# Mutating a minibinder against a DUF1844 domain-containing protein

The target is a DUF1844 domain-containing protein from Bacteria candidate phyla.

Target sequence: MAEPPEEAFRITDRRRREDDAPPGRDAAPPTQVPPPPDVLPPPTTSPQPSLVDLFMMLASEAVVALGDAPDPATGQRQRVLPHAAEVIDLLLLLRAKTEGNRTVEESQILDELLYDLQLRYVRATKSAG

Starting binder: QEPGKFFRALYEIWKVLRRPGPITLSEVFDEVRKQLPYFESEGDYELAKYFVKDFLLRNRGLTDEHLRIFDALAAELKGELREVLEAQRRAQ

Predicted complex (target, then binder):
């Protein structure tokens, strides 16, 4: 009886790899295509937190509450002055509680955020008339 | 005039930095470029540049090659900022 046919089908299938072996011998890339040089690694599993992260989270809430950026949940601008005041008060509390424990840049960012937010808050209460 | 334009610009850049998926330095700097009209000085730009670099170092890690690309993109955008600031002054 005959042999099992070679049903070798022919691998035609995966033949798109017929030149999958480039002639180089630098074999050791973990991927088939090198990543573009500006691609960043994925986020680490243990990021280092900073006071700037906290300040930016609070300042972004205040900017939204002042109506100066869209609410990320609704996409619409809406001014909620009592909430803006609450967030500005939290930033002021943080400035007091972190006194002597900030870098120069943390202090610069915090002072810039507070001055601008307080000024915008005052102007919003007067122009809201 | 809207006070707080710098914080709006930082907020938009910060949202890009926090994306969970893959990002590129080019994508981050494309957002910084989009926000240049909201910067009022080179000091604003230097603080934003510090903010971006510090975030990336803490959250994603940067290779030496990333740092070279970062510095090149940052220098290019500083030149673009000067042109934006000059154009805004002429339009006033």
């Amino acid at each position: 009886m005959a042999e099992p046919p070679e049903e070798a089908f022919r691998i035609t299938d995966r033949r798109r790899r017929e030149d999958d072996a480039p002639p180089g011998r630098d074999a050791a890339p973990p991927t088939q295509v090198p990543p573009p040089p500006d691609v960043l690694p994925p986020p680490t599993t243990s990021p280092q937190p900073s006071l700037v992260d906290l300040f930016m989270m609070l300042a972004s809430e205040a900017v939204v509450a002042l109506g100066d950026a869209p609410d990320p949940a609704t996409g619409q601008r809406q001014r909620v002055l009592p909430h803006a005041a609450e967030v500005i008060d939290l930033l002021l509390l943080l400035r007091a509680k972190t006194e002597g424990n900030r870098t120069v840049e943390e202090s610069q960012i915090l002072d810039e955020l507070l001055y601008d937010l307080q000024l915008r808050y005052v102007r919003a209460t007067k122009s809201a008339g | 005039q809207e006070p707080g334009k710098f914080f709006r610009a930082l907020y938009e850049i910060w949202k890009v930095l926090r994306r969970p998926g893959p990002i590129t330095l080019s994508e981050v700097f494309d957002e910084v470029r989009k926000q240049l009209p909201y910067f009022e000085s080179e000091g604003d730009y230097e603080l934003a540049k510090y903010f971006v670099k510090d975030f990336l170092l803490r959250n994603r890690g940067l290779t030496d090659e990333h740092l070279r690309i970062f510095d090149a993109l940052a220098a290019e955008l500083k030149g673009e900022l000067r042109e934006v600031l000059e154009a805004q002054r002429r339009a006033q």

Every structure here, and every gain, loss or tie, is computed rather than measured.

## The helical face and its edges

The first mutant changes Phe7 to Val in the binder's first helix, where the ring packs against target Val63, Leu113 and Asp116. It is predicted to be strongly deleterious. Valine touches target Leu113, Asp116 and Leu117 and makes a backbone hydrogen bond to Asp116, but misses Val63. Lost packing may be the cost in this background.

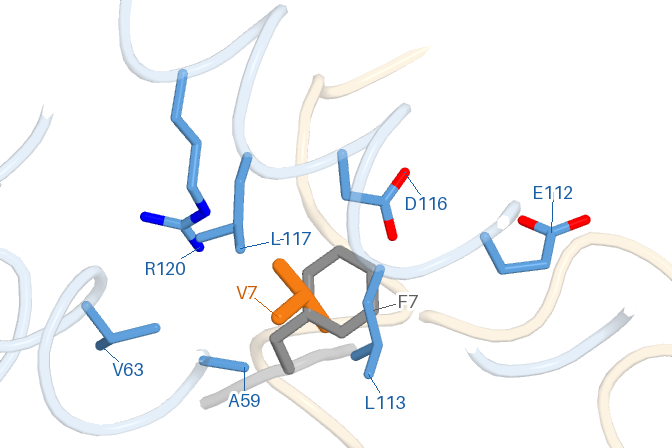
Phe7 to Val near target Val63, Leu113 and Asp116, with the old side chain gray, the new one orange and target residues blue. Here and below, any dashes link polar atoms that lie close in one sampled model; some don't hold up in repeat predictions, and the text doesn't count them.

Glu65 to Met alters a residue in the binder's fourth helix that only grazes target Pro37. The mutant scores below the starting design, which remains the template. Methionine gets no better hold, while binder Arg58 loses its hydrogen bonds to target Gln48 and Ser50 and its salt bridge with Asp53. The local contacts don't explain that distant change.

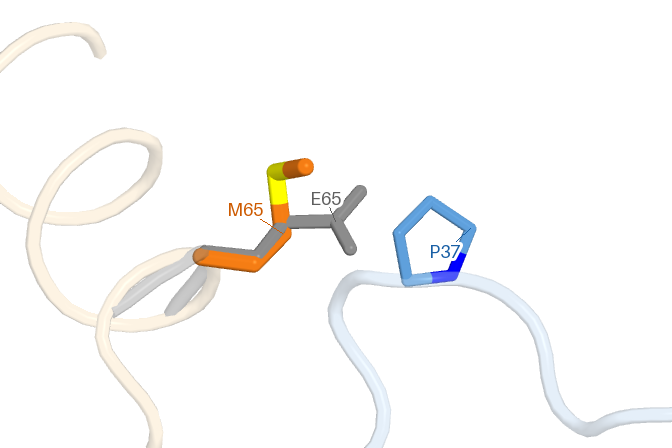
Glu65 to Met beside target Pro37, with the old binder laid onto the new pose.

Phe7 to Val returns alongside Phe51 to Tyr and Phe55 to Gln. The latter two lie in the third helix, where Phe51 packs on target Val52 and Met56 and Phe55 brushes Asp53. This mutant comes out ahead in the prediction and becomes the template. Val7 sits as it did alone, Tyr51 keeps the old ring's partners, and Gln55 makes little contact. Binder Glu2 gains a salt bridge with target Arg120, and the backbones of Gly4 and Phe6 hydrogen-bond to target Arg120 and Asp116. Valine's effect thus seems to depend on its companions, whose contributions can't be separated.

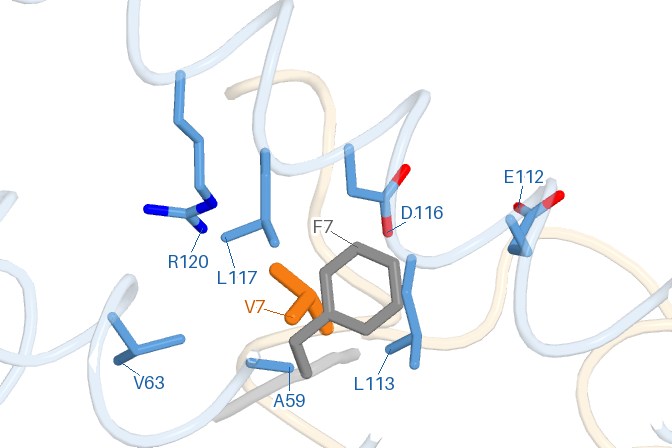
Phe7 to Val among target Leu113, Asp116, Leu117 and Arg120.

Next come Lys5 to Glu, Tyr50 to Trp and Glu65 to Arg. Lys5 skims target Asp116 and Arg120, Tyr50 rests on target Glu105 and Ile109, and Glu65 just reaches target Pro37. Predicted affinity is higher, and all three mutations enter the template. Trp50 adds target Val52, Arg65 settles against Pro37, and binder Tyr51 picks up target Ile109, although the Glu2 salt bridge goes. Fuller hydrophobic packing is a plausible reason, but no one mutation can take the credit.

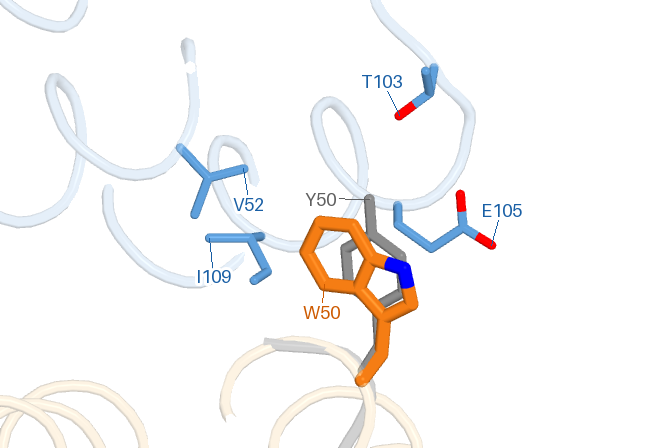
Tyr50 to Trp with target Val52, Glu105 and Ile109.

Gln1 to Lys, Val7 to Leu and Arg58 to Ala follow. Gln1 has no lasting contact, Val7 lies on target Leu113, Asp116 and Leu117, and Arg58 packs on target Ser50. The mutant scores below the template. Lys1 stays free, Leu7 trades Leu113 for Val63, and Ala58 offers only a backbone hydrogen bond to target Gln48. Binder Phe6 loses its bond to target Asp116, so the first helix may be less well seated.

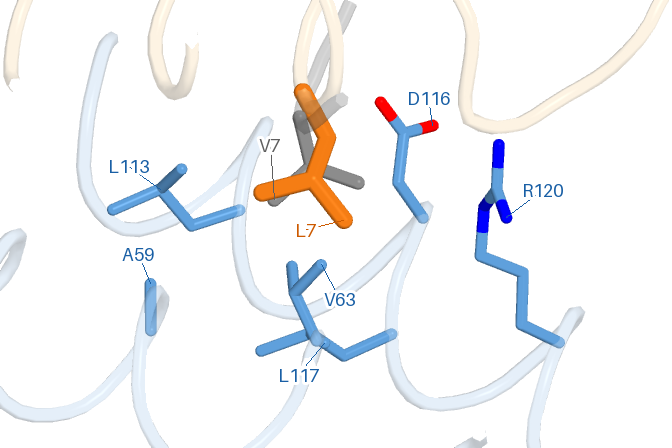
Val7 to Leu near target Val63, Leu113 and Leu117.

## The proline-rich loop and the opposite flank

Glu2 to Met is combined with Leu56 to Gln and Arg60 to Gln. Glu2 now has no steady partner. Leu56 and Arg60 both pack on Leu40 in the target's proline-rich loop, and Arg60 also touches Pro43 and hydrogen-bonds to the Pro41 backbone. The set is predicted to be strongly deleterious, and no reliable complex emerges. Glutamine, more polar than leucine and shorter than arginine, may cover Leu40 poorly.

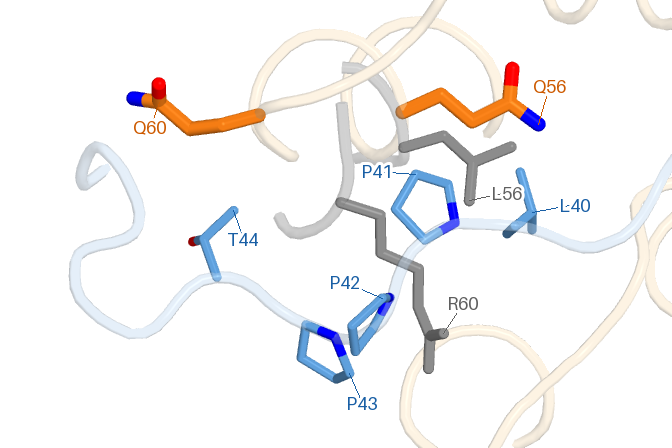
Arg60 to Gln and Leu56 to Gln beside target Leu40 to Thr44, with the mutant laid onto the template's pose.

Another mutant takes Gly4 to Arg, Arg60 to Tyr and His66 to Trp. The Gly4 backbone bonds to target Arg120. Arg60 holds the target loop, as does His66, which packs on Asp38, Leu40 and Pro41 and bonds to the Val39 backbone. It comes out far behind in the prediction, with its placement uncertain. Bulky rings might disrupt the loop's fit, or Arg4 might sit badly beside the target's arginine.

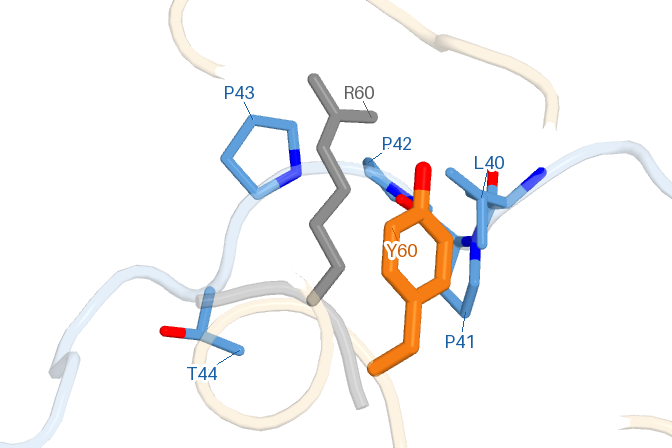
Arg60 to Tyr near target Leu40, Pro41 and Pro43, with the mutant laid onto the template's pose.

Leu10 to Trp, Asp44 to Asn and Arg65 to Tyr span the interface. Leu10 packs on target Met56, Asp44 sits near the like-charged target Glu112, and Arg65 rests on target Pro37. Predicted affinity is much lower. Yet Trp10 adds target Ile109, Asn44 removes the repulsion, and Tyr65 hydrogen-bonds to the Pro37 backbone. These contacts don't account for the drop.

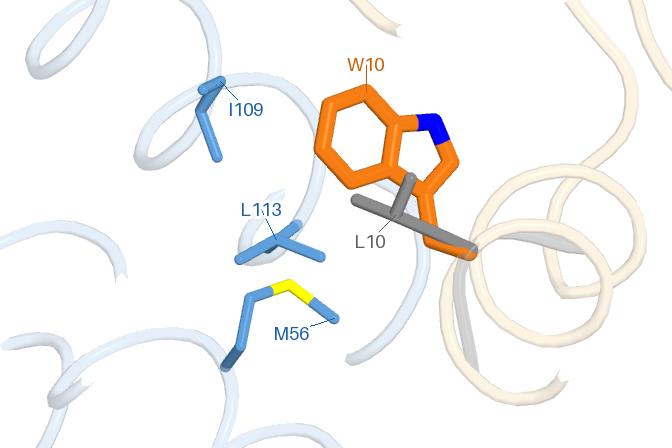
Leu10 to Trp among target Met56, Ile109 and Leu113.

The next mutant has Glu2 to Ser, Leu47 to Tyr and Tyr51 to Phe. Glu2 is free, Leu47 packs on target Gln108 and Ile109, and Tyr51 covers target Val52, Met56 and Ile109. It scores far below the template and yields no trustworthy arrangement. Tyrosine may be too large at 47, or the hydroxyl at 51 may matter.

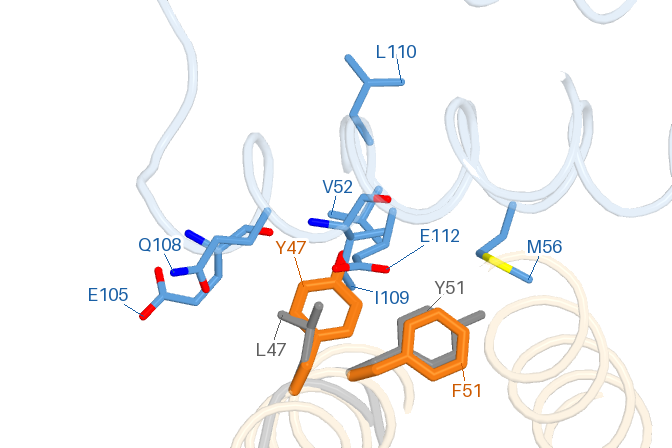
Leu47 to Tyr and Tyr51 to Phe near target Val52, Met56, Gln108 and Ile109, with the mutant laid onto the template's pose.

## The binder's N-terminus and first helix

Gly4 to Asn, on its own, changes the loop residue whose backbone bonds to target Arg120. It is predicted to be strongly deleterious, leaving the binding mode unresolved. Glycine permits close approaches and unusual backbone angles, so there may be no room for a side chain here. That would also fit the earlier mutant carrying Arg4.

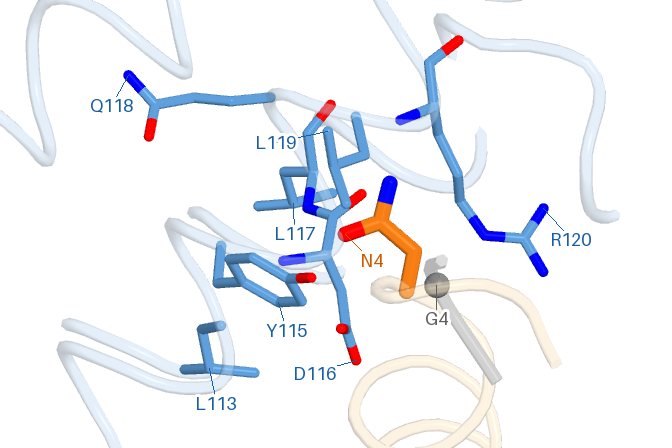
Gly4 to Asn near target Asp116 and Arg120, with the mutant laid onto the template's pose.

Trp14 to Gln replaces a ring that lies on target Met56 and Ser60. The mutation is predicted to be roughly neutral and is not kept. Gln14 hydrogen-bonds to Ser60, while binder Val7 and Leu10 pick up target Val63 and Ile109. These gains may offset the lost ring packing.

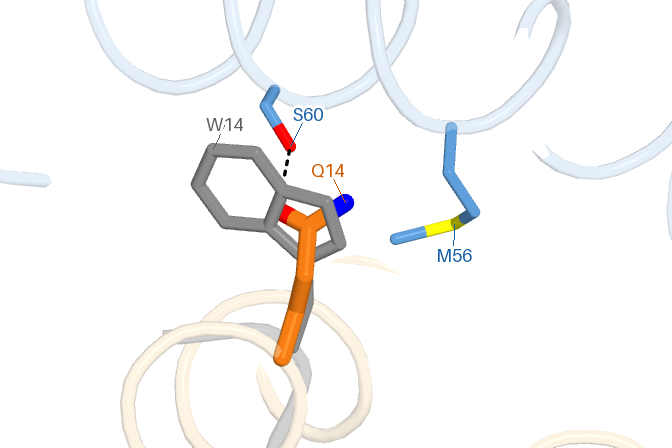
Trp14 to Gln beside target Met56 and Ser60.

Pro3 to Gln comes with Arg8 to Trp and Arg58 to Ser. Pro3 packs on target Leu119, Arg8 lightly touches target Asp68 and Arg120, and Arg58 rests on target Ser50. Predicted affinity falls sharply. Gln3 moves to target Arg123 and Trp8 finds Val63, while Ser58 only brushes Thr44. Losing proline's rigidity or either arginine's reach could be responsible.

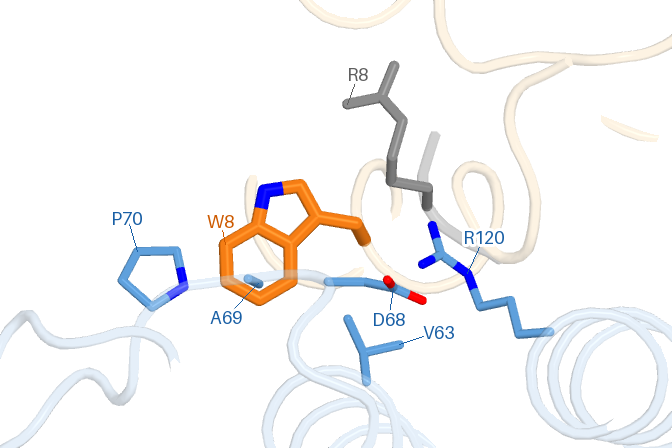
Arg8 to Trp near target Val63, Asp68 and Arg120.

Tyr11 to Phe removes just the hydroxyl from a ring packed on target Ser60, Val63 and Ala69. The mutant scores far below the template. Phe11 keeps only Ser60, binder Phe6 loses its bond to target Asp116, and Val7 leaves target Leu117. The hydroxyl seems to help seat the helix, though no specific hydrogen bond shows how.

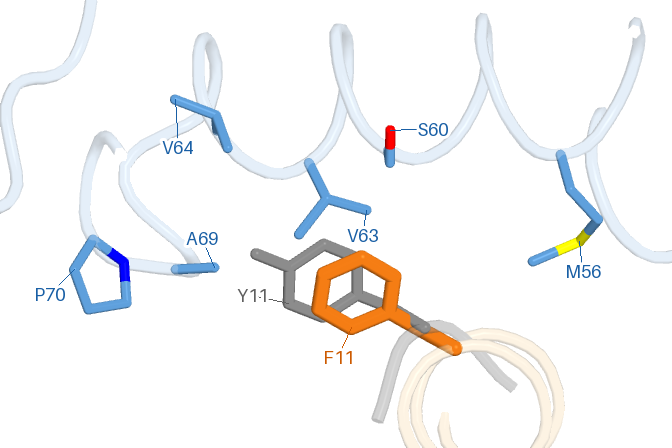
Tyr11 to Phe with target Ser60, Val63 and Ala69.

Pro3 to Val is tried with Arg18 to Met and Ile69 to Thr. Pro3 touches target Leu119, Arg18 has no stable partner, and Ile69 packs on target Pro37 and Asp38. The combination comes out far behind in the prediction, without a dependable docked structure. A looser N-terminus or poorer packing on the target loop could contribute.

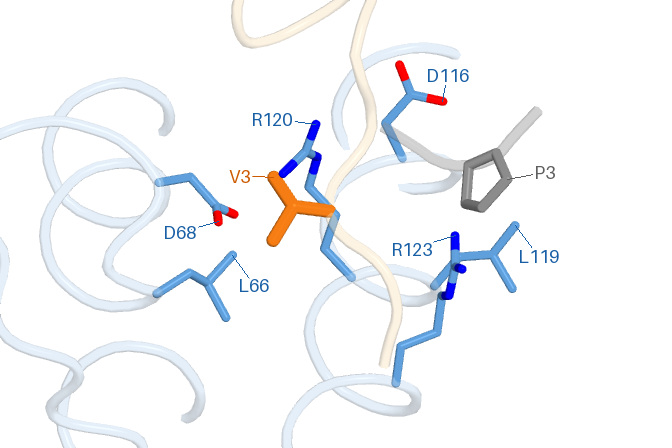
Pro3 to Val near target Leu119 and Arg123, with the mutant laid onto the template's pose.

## Along the binder's third helix

Asp44 to Ala changes only the carboxylate-bearing residue close to target Glu112. It is predicted to be beneficial and joins the template. Ala44 makes no steady contact, so the gain probably comes from relieving charge repulsion, perhaps helped by alanine's preference for helices. Asn44 also removed the charge, but its companion mutations may have masked any benefit.

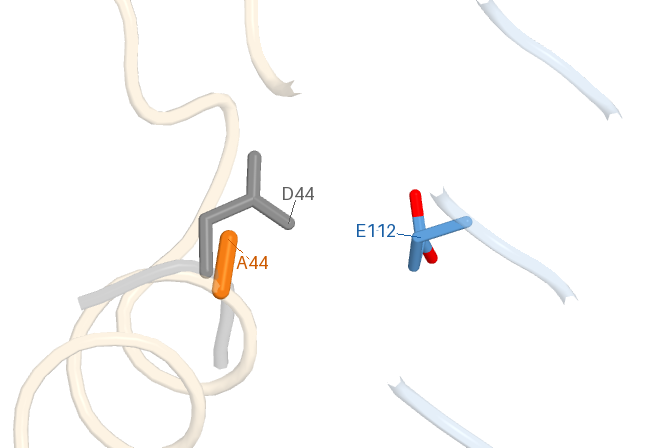
Asp44 to Ala opposite target Glu112.

Leu25 to Ala, Arg58 to Met and Asn59 to Arg are then combined. Leu25 packs on target Leu40 and pairs its backbone with Asp38, Arg58 touches target Ser50, and Asn59 pairs its backbone with target Thr44. Predicted affinity is lower. Both backbone bonds survive, Met58 spreads over target Gln48, Ser50 and Asp53, and Arg59 forms a salt bridge with Asp53. But Ala25 no longer reaches Leu40, which may outweigh those additions.

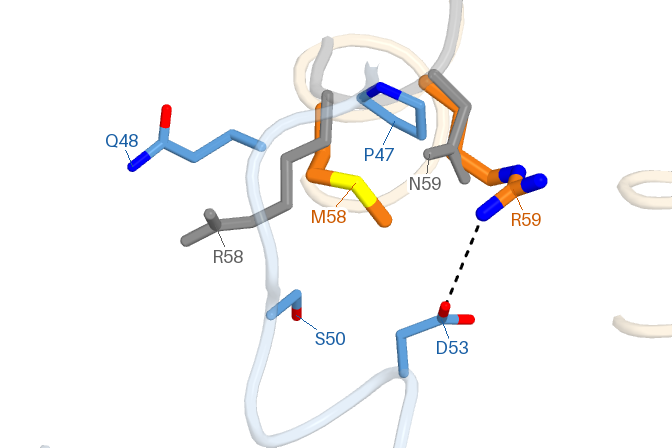
Arg58 to Met and Asn59 to Arg near target Gln48, Ser50 and Asp53, with the old binder laid onto the new pose.

Val7 to Tyr accompanies Arg18 to Asn and Arg58 to Trp. Val7 sits on target Leu113, Asp116 and Leu117, Arg18 is free, and Arg58 meets target Ser50. The mutant scores well below the template. Asn18 stays free and Trp58 merely grazes target Thr44. Tyr7 extends to target Met56, Ala59, Ser60 and Val63, while binder Tyr11 loses Ser60, suggesting that the new ring crowds its neighbor.

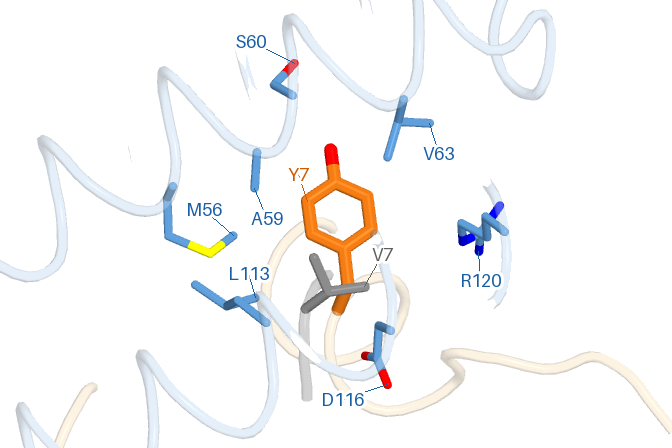
Val7 to Tyr among target Met56, Ser60, Val63 and Leu113.

Phe6 to Tyr is grouped with Asn59 to Ser and Arg60 to Pro. Phe6 packs on target Glu112 and bonds through its backbone to Asp116, while Asn59 and Arg60 hold the target loop at Thr44 and around Pro41. These mutations are predicted to be strongly deleterious. The binder shifts, none of the new residues keeps a steady contact, and binder Ile23 and Leu25 leave target Leu40. Proline may distort the end of the third helix, though it isn't tested alone.

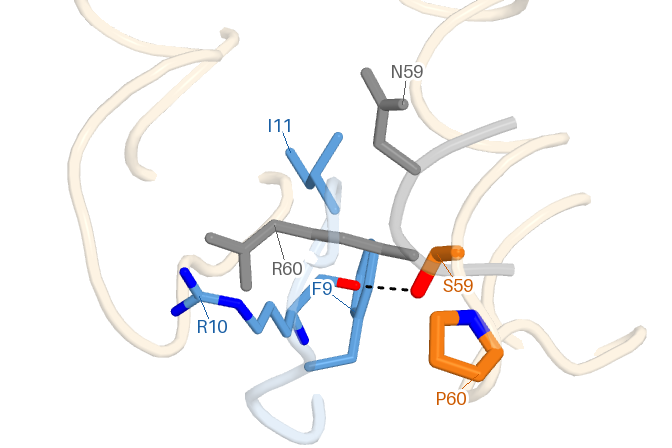
Arg60 to Pro and Asn59 to Ser with target Phe9, Arg10 and Ile11, the old binder laid onto the new pose.

## What the target wants

The best design carries Lys5 to Glu, Phe7 to Val, Asp44 to Ala, Tyr50 to Trp, Phe51 to Tyr, Phe55 to Gln and Glu65 to Arg. It scores far above the start in the prediction, with a confidently modelled interface.

Final binder: QEPGEFVRALYEIWKVLRRPGPITLSEVFDEVRKQLPYFESEGAYELAKWYVKDQLLRNRGLTDRHLRIFDALAAELKGELREVLEAQRRAQ

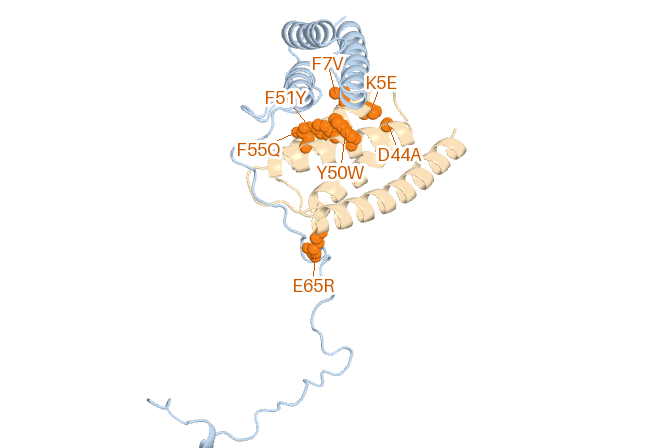
The final complex, with the target pale blue, the binder pale orange and side chains that differ from the start as orange spheres.

Against the target's helices, the predictions favor Gly4 and Tyr11, each supported by a single mutation, and backbone hydrogen bonds from the binder's N-terminal stretch to target Asp116 and Arg120. They favor a small, uncharged residue at binder position 44, opposite target Glu112. Position 14 accepts either a large ring or a hydrogen-bonding glutamine.

Evidence from combined mutations is less specific. It favors Leu47 and the aromatic Trp50 and Tyr51 over the patch formed by target Val52, Met56 and Ile109. Compact Val7 is favored only in combination with Tyr51 and Gln55. On the target's proline-rich loop, the modelled grip comes from backbone pairing, plus nonpolar Ile23, Leu25 and Leu56 and hydrogen-bonding Arg60 and His66 around target Leu40.

The predictions argue against a side chain at binder position 4, removing the Tyr11 hydroxyl, or placing an acid beside target Glu112. Every mutant replacing Pro3, Arg58 or Arg60 also falls behind, though always with other mutations present. Bulk that adds contacts is not reliably favored, particularly when the existing packing is disturbed.